Mutating a minibinder against a YhcH/YjgK/YiaL family protein

The starting design is a 64-residue minibinder with an N-terminal helix, a connecting loop and three strands. The model cannot place it on its target, a YhcH/YjgK/YiaL family protein, with any confidence, so at the outset it has no contacts we can trust.

The target sequence is: MIYDTLNNLPNYLGMSDNLDAVIEFVMARDINNLPAGKTRIDGDKAVVTVSTVTPQTSDKALFQRRDDHLTLETDLEGSELFEVSLGELTPTRPADEAADLTVGTAGTSIAGMLCEGRFALYLAGEPYKSGLKAQGCGKLKKAVFSIELDEDEEAE

The starting binder is: MELLRKLFREVQKSAKKAKKNRGKKNVKQLGLIVFPDGDSVIVPVELTIGQFIIPLSTYEIKVN

Predicted structure:
């Protein structure tokens, strides 16, 4: 995972074309003004979803893994906890291939807090929990960026 | 930042290899953790041999 401030997003340019598109999108506008729901940044390659959620405690959440997507998350309102596993995910149900989503159990390797003005970039194949209950925060407004891996980078 | 871009590409390649080997015993994938100096604390909950939590000013790729 990468954990940094939104102001430092330009430092991560040149890592992938679809991530560059997301960074440029965020830097060109005030993402607090994005409409609720899905906005396409570059077709299906880069999509942002804005939603309001009630955070869950870690014991009620499952780890999630995406094999073909990066996931960039930032809170527009509120704060959350997150957990990342550097171990394997044990699936609790069959993978949802259409959503590129596997959920299950894993060993927690790190935990942290995501607050306003920060982002977390979760990598492909990396199990994580996000949107977890932080002390004193009962409601979250989140922007979640779904970023397809660039297959062409494999050929270089 | 050039080193970070290189590490990201290696980790991404490793994730693609791990996907191809999904369902095999002990599927290995490179891990990368990056966090900034001074503004927020990422707290290690559990460390195992071959895994690292590294500040943004210093980082290392490990195979689990």
């Amino acid at each position: 995972m990468i954990y940094d401030t939104l102001n430092n997003l330009p430092n991560y340019l040149g890592m992938s074309d679809n991530l560059d598109a997301v960074i440029e999108f965020v830097m060109a506008r005030d993402i607090n003004n994005l409409p609720a729901g899905k906005t396409r940044i570059d077709g299906d390659k880069a999509v942002v979803t804005v939603s309001t959620v009630t955070p869950q405690t870690s014991d009620k959440a499952l780890f999630q893994r995406r094999d073909d997507h990066l996931t960039l998350e930032t809170d527009l309102e509120g704060s959350e906890l997150f957990e990342v596993s550097l171990g394997e995910l044990t699936p609790t149900r069959p993978a949802d291939e259409a959503a590129d989503l596997t959920v299950g159990t894993a060993g927690t390797s790190i935990a942290g807090m995501l607050c306003e003005g920060r982002f977390a970039l979760y990598l492909a194949g990396e199990p994580y929990k996000s949107g977890l209950k932080a002390q004193g925060c009962g409601k979250l407004k989140k922007a979640v960026f779904s970023i397809e891996l660039d297959e062409d980078e494999e050929a270089e | 930042m050039e080193l970070l871009r290189k590490l990201f590409r290696e980790v991404q390649k490793s994730a693609k290899k791990a996907k191809k080997n999904r369902g095999k015993k002990n599927v290995k994938q490179l891990g990368l953790i990056v966090f900034p100096d001074g503004d927020s604390v990422i707290v290690p909950v559990e460390l195992t041999i071959g895994q690292f939590i590294i500040p943004l000013s210093t980082y290392e790729i490990k195979v689990n």

However reasonable they look, the structures and binding effects here are all computed, and none is measured. Each mutant is made from the best design so far, the incumbent, and compared with it; its mutations are kept only if it takes over. Mutations are always in the binder.

The first mutant combines L32K in the first strand with E46M in the second, where neither original residue has a known partner. Predicted affinity is lower, and the binder remains unplaced. A lysine in place of a hydrophobic strand residue could be costly, but the two mutations cannot be separated.

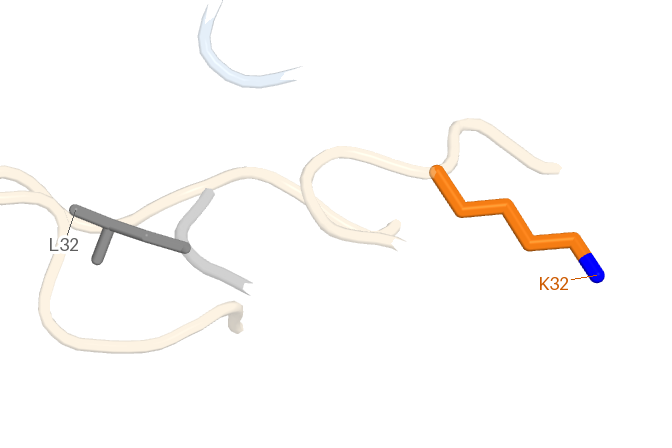
L32K, with the old binder laid onto the new pose and the old side chain gray and the new orange; target residues would be blue, but none is near enough to draw. Throughout, dashed lines are the polar contacts of just the one model drawn; a bond that most other predictions lack is treated as absent in the text.

R22K exchanges one positive side chain for another in the loop after the helix, where the arginine has no established contact. Predicted affinity decreases. There is still no reliable pose, but the result hints that charge alone does not describe what this position needs.

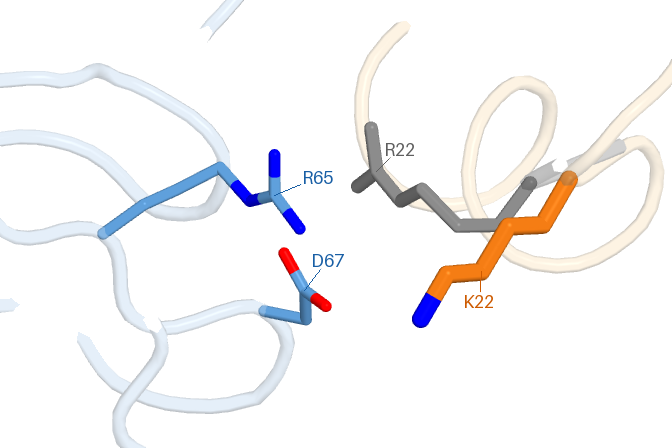
R22K, shown with target residues R65 and D67.

V45M puts a longer, more flexible side chain in the second strand, replacing a valine with no assignable contacts. Predicted affinity is essentially unchanged and the placement stays uncertain, so the valine is kept.

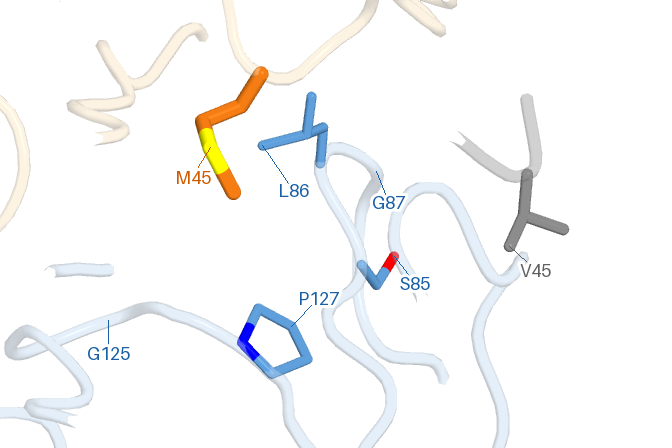
V45M near target S85, L86, G87, G125 and P127, with the old binder laid onto the new pose.

V45N tries a small polar amide in place of the same valine. The prediction is about level with the incumbent, again without a settled pose. Position 45 seems indifferent to these substitutions, though that is weak evidence while the binder has no defined site.

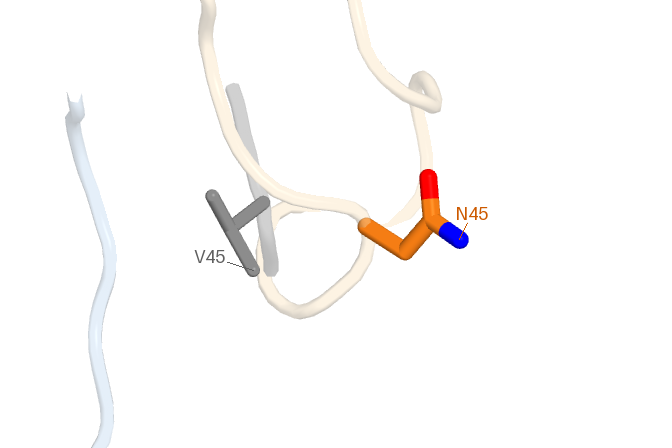
V45N, with the old binder laid onto the new pose and no target residue near enough to draw.

R22I removes the loop's arginine while F52M replaces an aromatic ring in the third strand; neither old residue has a dependable contact. The pair gives a predicted loss. This mutant is also unplaced, and either mutation could be responsible.

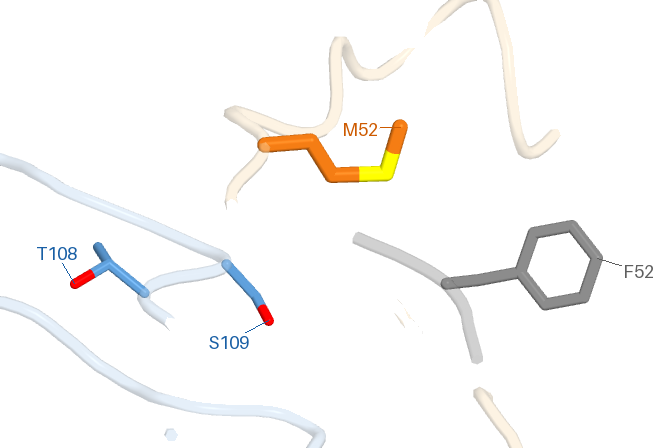
F52M beside target T108 and S109, with the old binder laid onto the new pose.

M1T shortens the binder's first side chain and Q12Y adds a ring to the helix, both at positions without known partners. Predicted affinity is lower. No trustworthy interface emerges to explain why.

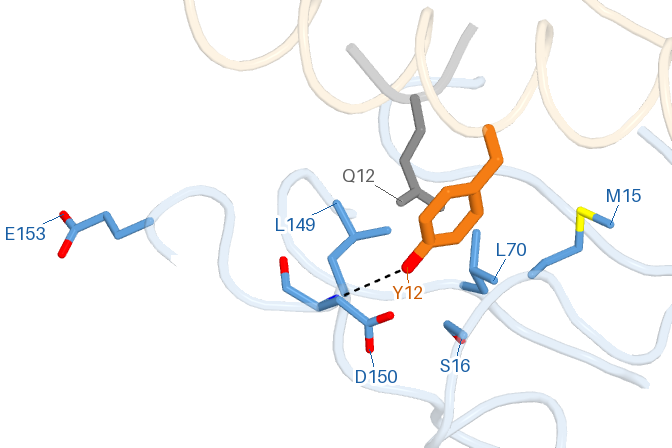
Q12Y among target residues M15, S16, L70, L149, D150 and E153.

R5I in the helix and I42Y in the second strand likewise replace residues whose contacts are undefined. Predicted affinity decreases, and the docking stays unresolved. Isoleucine suits a helix less well than arginine does, but that is only one possible cause.

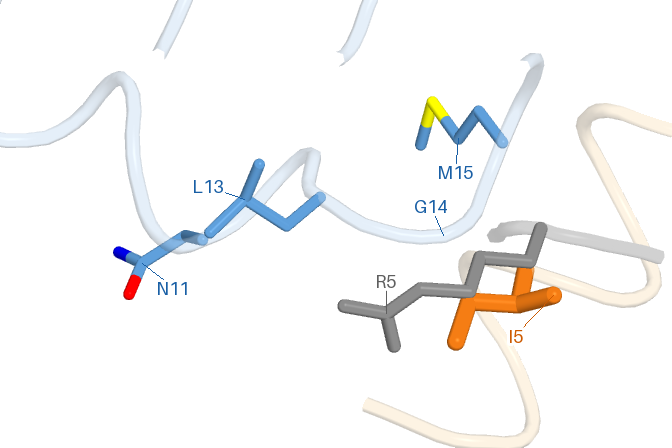
R5I with target residues N11, L13, G14 and M15.

K19D reverses a charge late in the helix and comes with R22K; neither original side chain can be assigned a partner. The result is a predicted loss, with no credible pose. R22K was already unfavorable alone, so this says little about the aspartate.

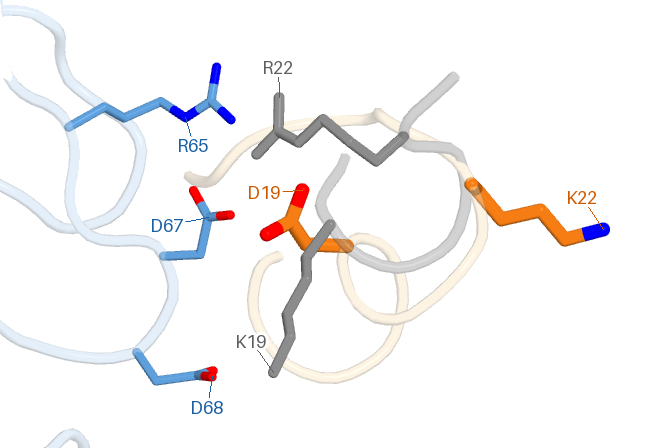
K19D and R22K with target residues R65, D67 and D68.

G31R places a long, positive side chain in the first strand, on a glycine with no defined contact. Predicted affinity is higher, and the binder now has a confident position on the target. R31 forms a salt bridge with target E126, hydrogen-bonds to the backbone of target S85, and lies against target L86 and E126. Arginine probably suits this spot because its aliphatic stem can rest on the leucine while its tip reaches both a carboxylate and the backbone. Replacing glycine may also steady the strand. This mutant becomes the incumbent, and R31 is carried forward.

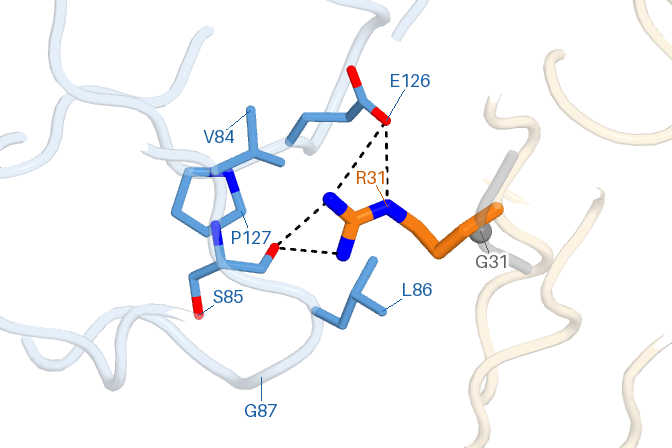
G31R with target residues V84, S85, L86, G87, E126 and P127.

I33V trims a methyl group from a first-strand isoleucine that touches target M1, L86 and I110. Predicted affinity hardly moves. The valine keeps only I110 and the pose shifts: binder F8 leaves target L123, while binder K16 gains a salt bridge with target D152. The gains and losses may roughly cancel, and the isoleucine stays.

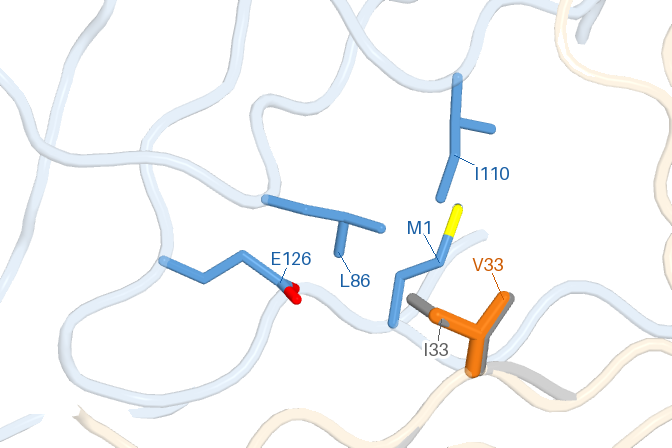
I33V with target residues M1, L86, I110 and E126.

Q12V and R22Y come together. In the incumbent, Q12 rests against target L149, while R22 makes a salt bridge with target D67 and lies along target R65 despite their like charges. The predicted loss is large, and the binder no longer docks convincingly. Tyrosine cannot replace the salt bridge and valine is a poor helix former, so both may contribute.

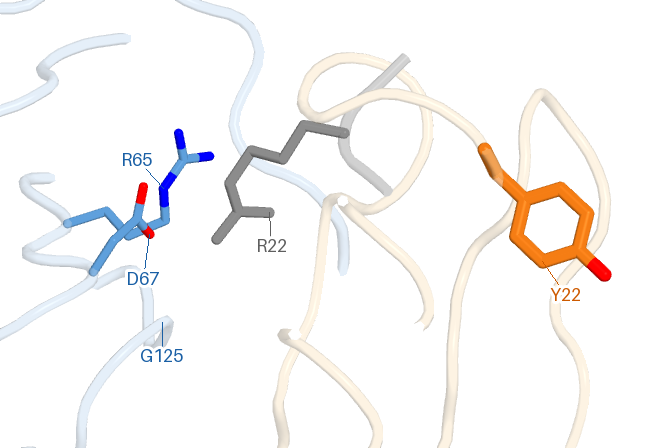
R22Y with target R65, D67 and G125, the mutant laid onto the earlier design's pose.

L32E is paired with D37A, both in the first strand. L32 makes a main-chain hydrogen bond with target M1 and sets its side chain against target L123, whereas D37 has no persistent target contact. Predicted affinity is much lower, and the defined pose is gone. A carboxylate against a leucine is the natural suspect, although an effect of D37A on the binder's own fold cannot be excluded.

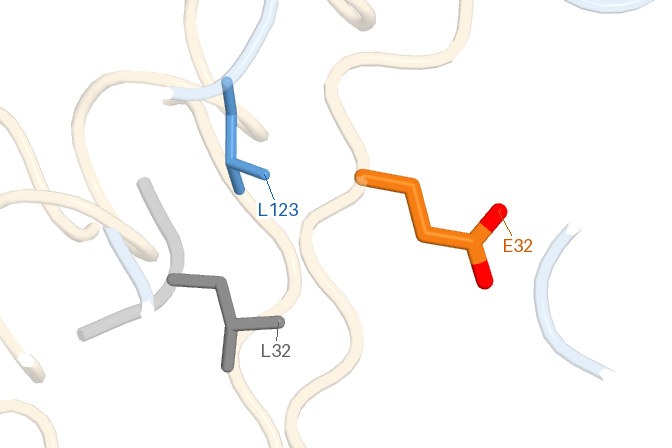
L32E beside target L123, the mutant laid onto the earlier design's pose.

L32G, on its own, removes the side chain that meets target L123. Predicted affinity decreases and the placement becomes unreliable. Glycine could still make the main-chain hydrogen bond, so the likely cost is the missing hydrophobic contact or a floppier strand. A need for a nonpolar side chain here would also fit the mutants carrying lysine and glutamate.

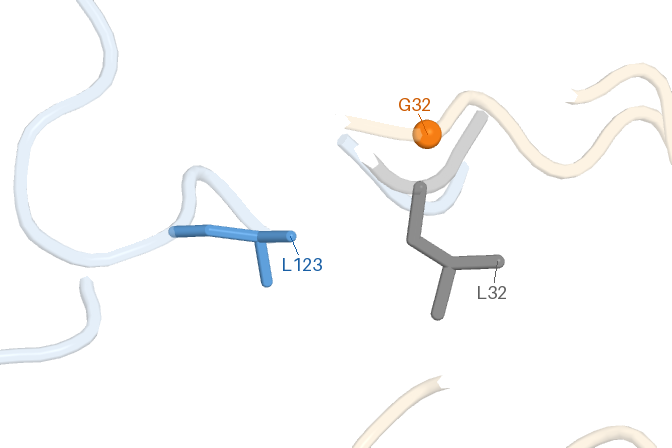
L32G beside target L123.

R22Q neutralizes the partner of target D67, and L47I reshapes a second-strand leucine that only grazes target L86. Together they give a predicted loss, and the model can no longer place the binder. Glutamine removes any repulsion from target R65, but it also gives up the salt bridge, which may matter more.

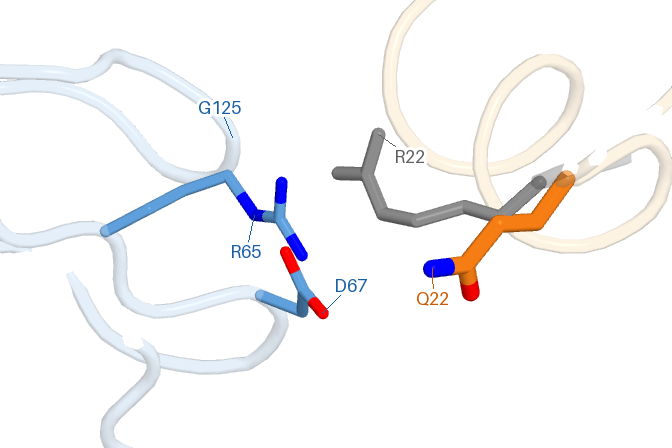
R22Q with target residues R65, D67 and G125.

R22K with L47I keeps a positive charge at the position facing target D67 and R65, and again alters the leucine at the edge of target L86. Predicted affinity is lower here too, with no settled pose. Restoring the charge does not rescue the pair, though L47I still clouds the reading.

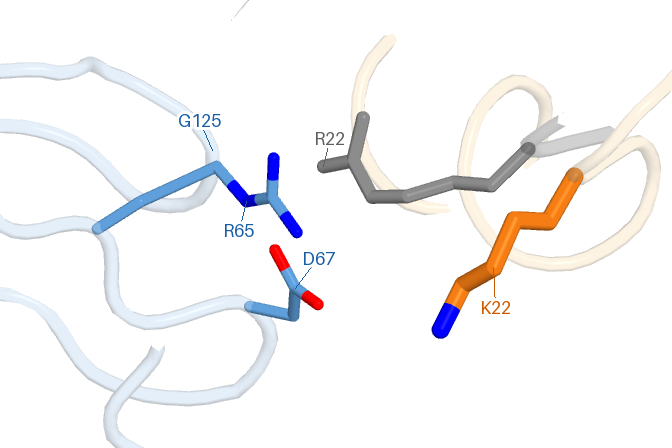
R22K, from the mutant that also carries L47I, with target R65, D67 and G125.

R22K alone now tests the arginine's contacts with target D67 and R65 while leaving L47 intact. Predicted affinity decreases, and the pose is lost, so L47I is not needed to explain the preceding losses. I would infer that the guanidinium group matters: it reaches farther than lysine's amine, can offer paired hydrogen bonds to a carboxylate, and can stack against another arginine. None of the replacements tried at 22 can do all of that.

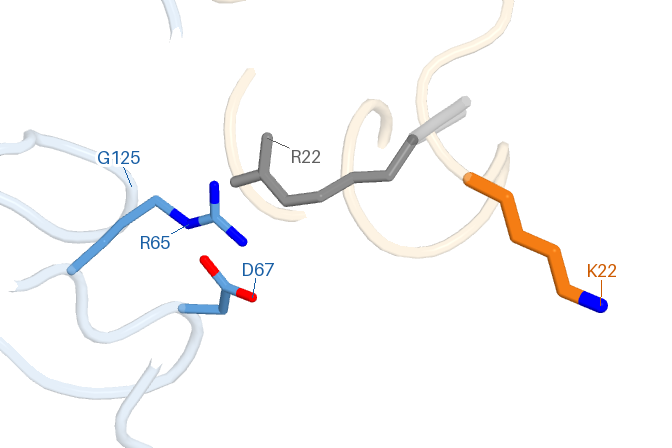
R22K as a single mutation, with target R65, D67 and G125.

K28E reverses a charge in the first strand, and E46Q removes one in the second. Neither old residue holds a lasting contact with the target. The predicted gain is large. E28 still makes no steady contact, but Q46 now rests on target L86, and binder T48 hydrogen-bonds to that leucine's backbone. Along the first strand, binder V34 picks up target Y12 and P36 picks up target Y3. Meanwhile binder F8 loses target L123, I33 loses target M1, and F35 loses target Y3. A neutral amide may sit more comfortably beside the leucine than a carboxylate, letting the strands settle, but neither mutation is tested alone and the credit belongs to the pair. Both are carried forward in the new incumbent.

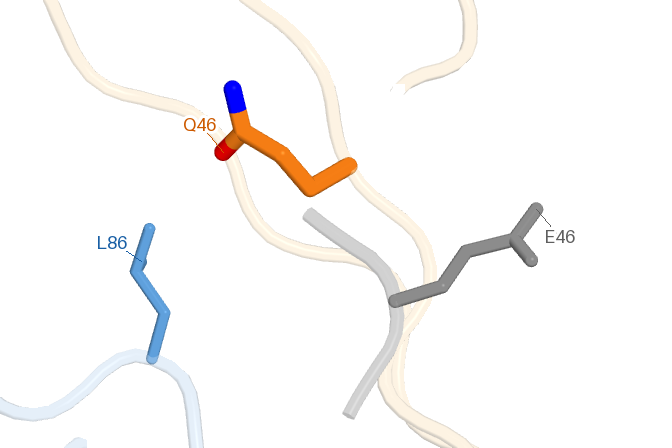
E46Q beside target L86, with the old binder laid onto the new pose.

R31F and Q46R change two residues that touch target L86; R31 also supplies the salt bridge to target E126 and the hydrogen bond to target S85. Predicted affinity is far lower. F31 lies against target L86, G87 and E126 but can make neither polar interaction, and R46 has no steady contact. Binder A15 loses target A124, K19 loses its packing against target D68, and Q29 moves its hydrogen bond from the backbone of target A124 to that of G125, while F8 regains target L123. Nonpolar contact at 31 probably cannot substitute for arginine's polar anchoring, though the change at 46 may share the blame.

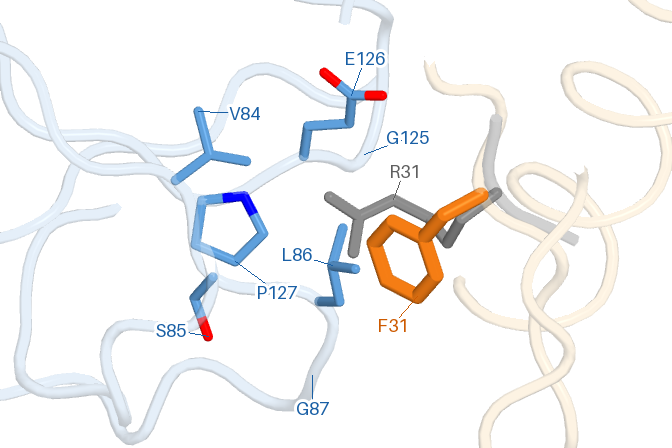
R31F with target residues V84, S85, L86, G87, G125, E126 and P127.

The best design overall carries K28E, G31R and E46Q. Its predicted affinity is much higher than that of the starting design, and its interface is modelled with confidence.

Its sequence is: MELLRKLFREVQKSAKKAKKNRGKKNVEQLRLIVFPDGDSVIVPVQLTIGQFIIPLSTYEIKVN

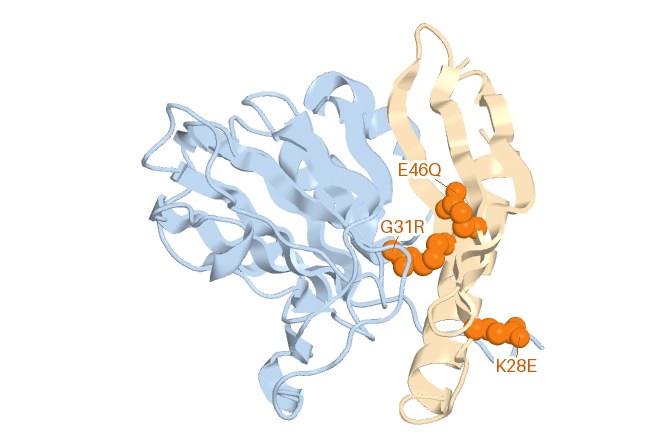
The whole final complex, with the target pale blue, the binder pale orange and the side chains that differ from the start as orange spheres.

The predictions favor a binder that pairs a strand with the target's N-terminal strand, as L32 and V34 do through main-chain hydrogen bonds to target M1 and Y3. Nonpolar side chains support that pairing: L32 on target L123, I33 on L86 and I110, and V34 on I2 and Y12. Position 32 appears to need its hydrophobic bulk, while 33 tolerates valine. The helix adds binder L4 and F8 against target M15 and a salt bridge from K19 to target D68, although those positions are not tested individually.

The best-supported side-chain preferences are arginine at 31, reaching target E126 and the S85 backbone, and arginine at 22, bridging to target D67 beside R65. Around target L86, the predictions favor neutral glutamine at 46, together with glutamate at 28, with binder T48 and I53 completing the patch. They argue against replacing R22, even with lysine, and against glycine at 32. On the less direct evidence of paired mutations, it also seems best to avoid a charge at 32 or 46, or an aromatic ring in place of R31.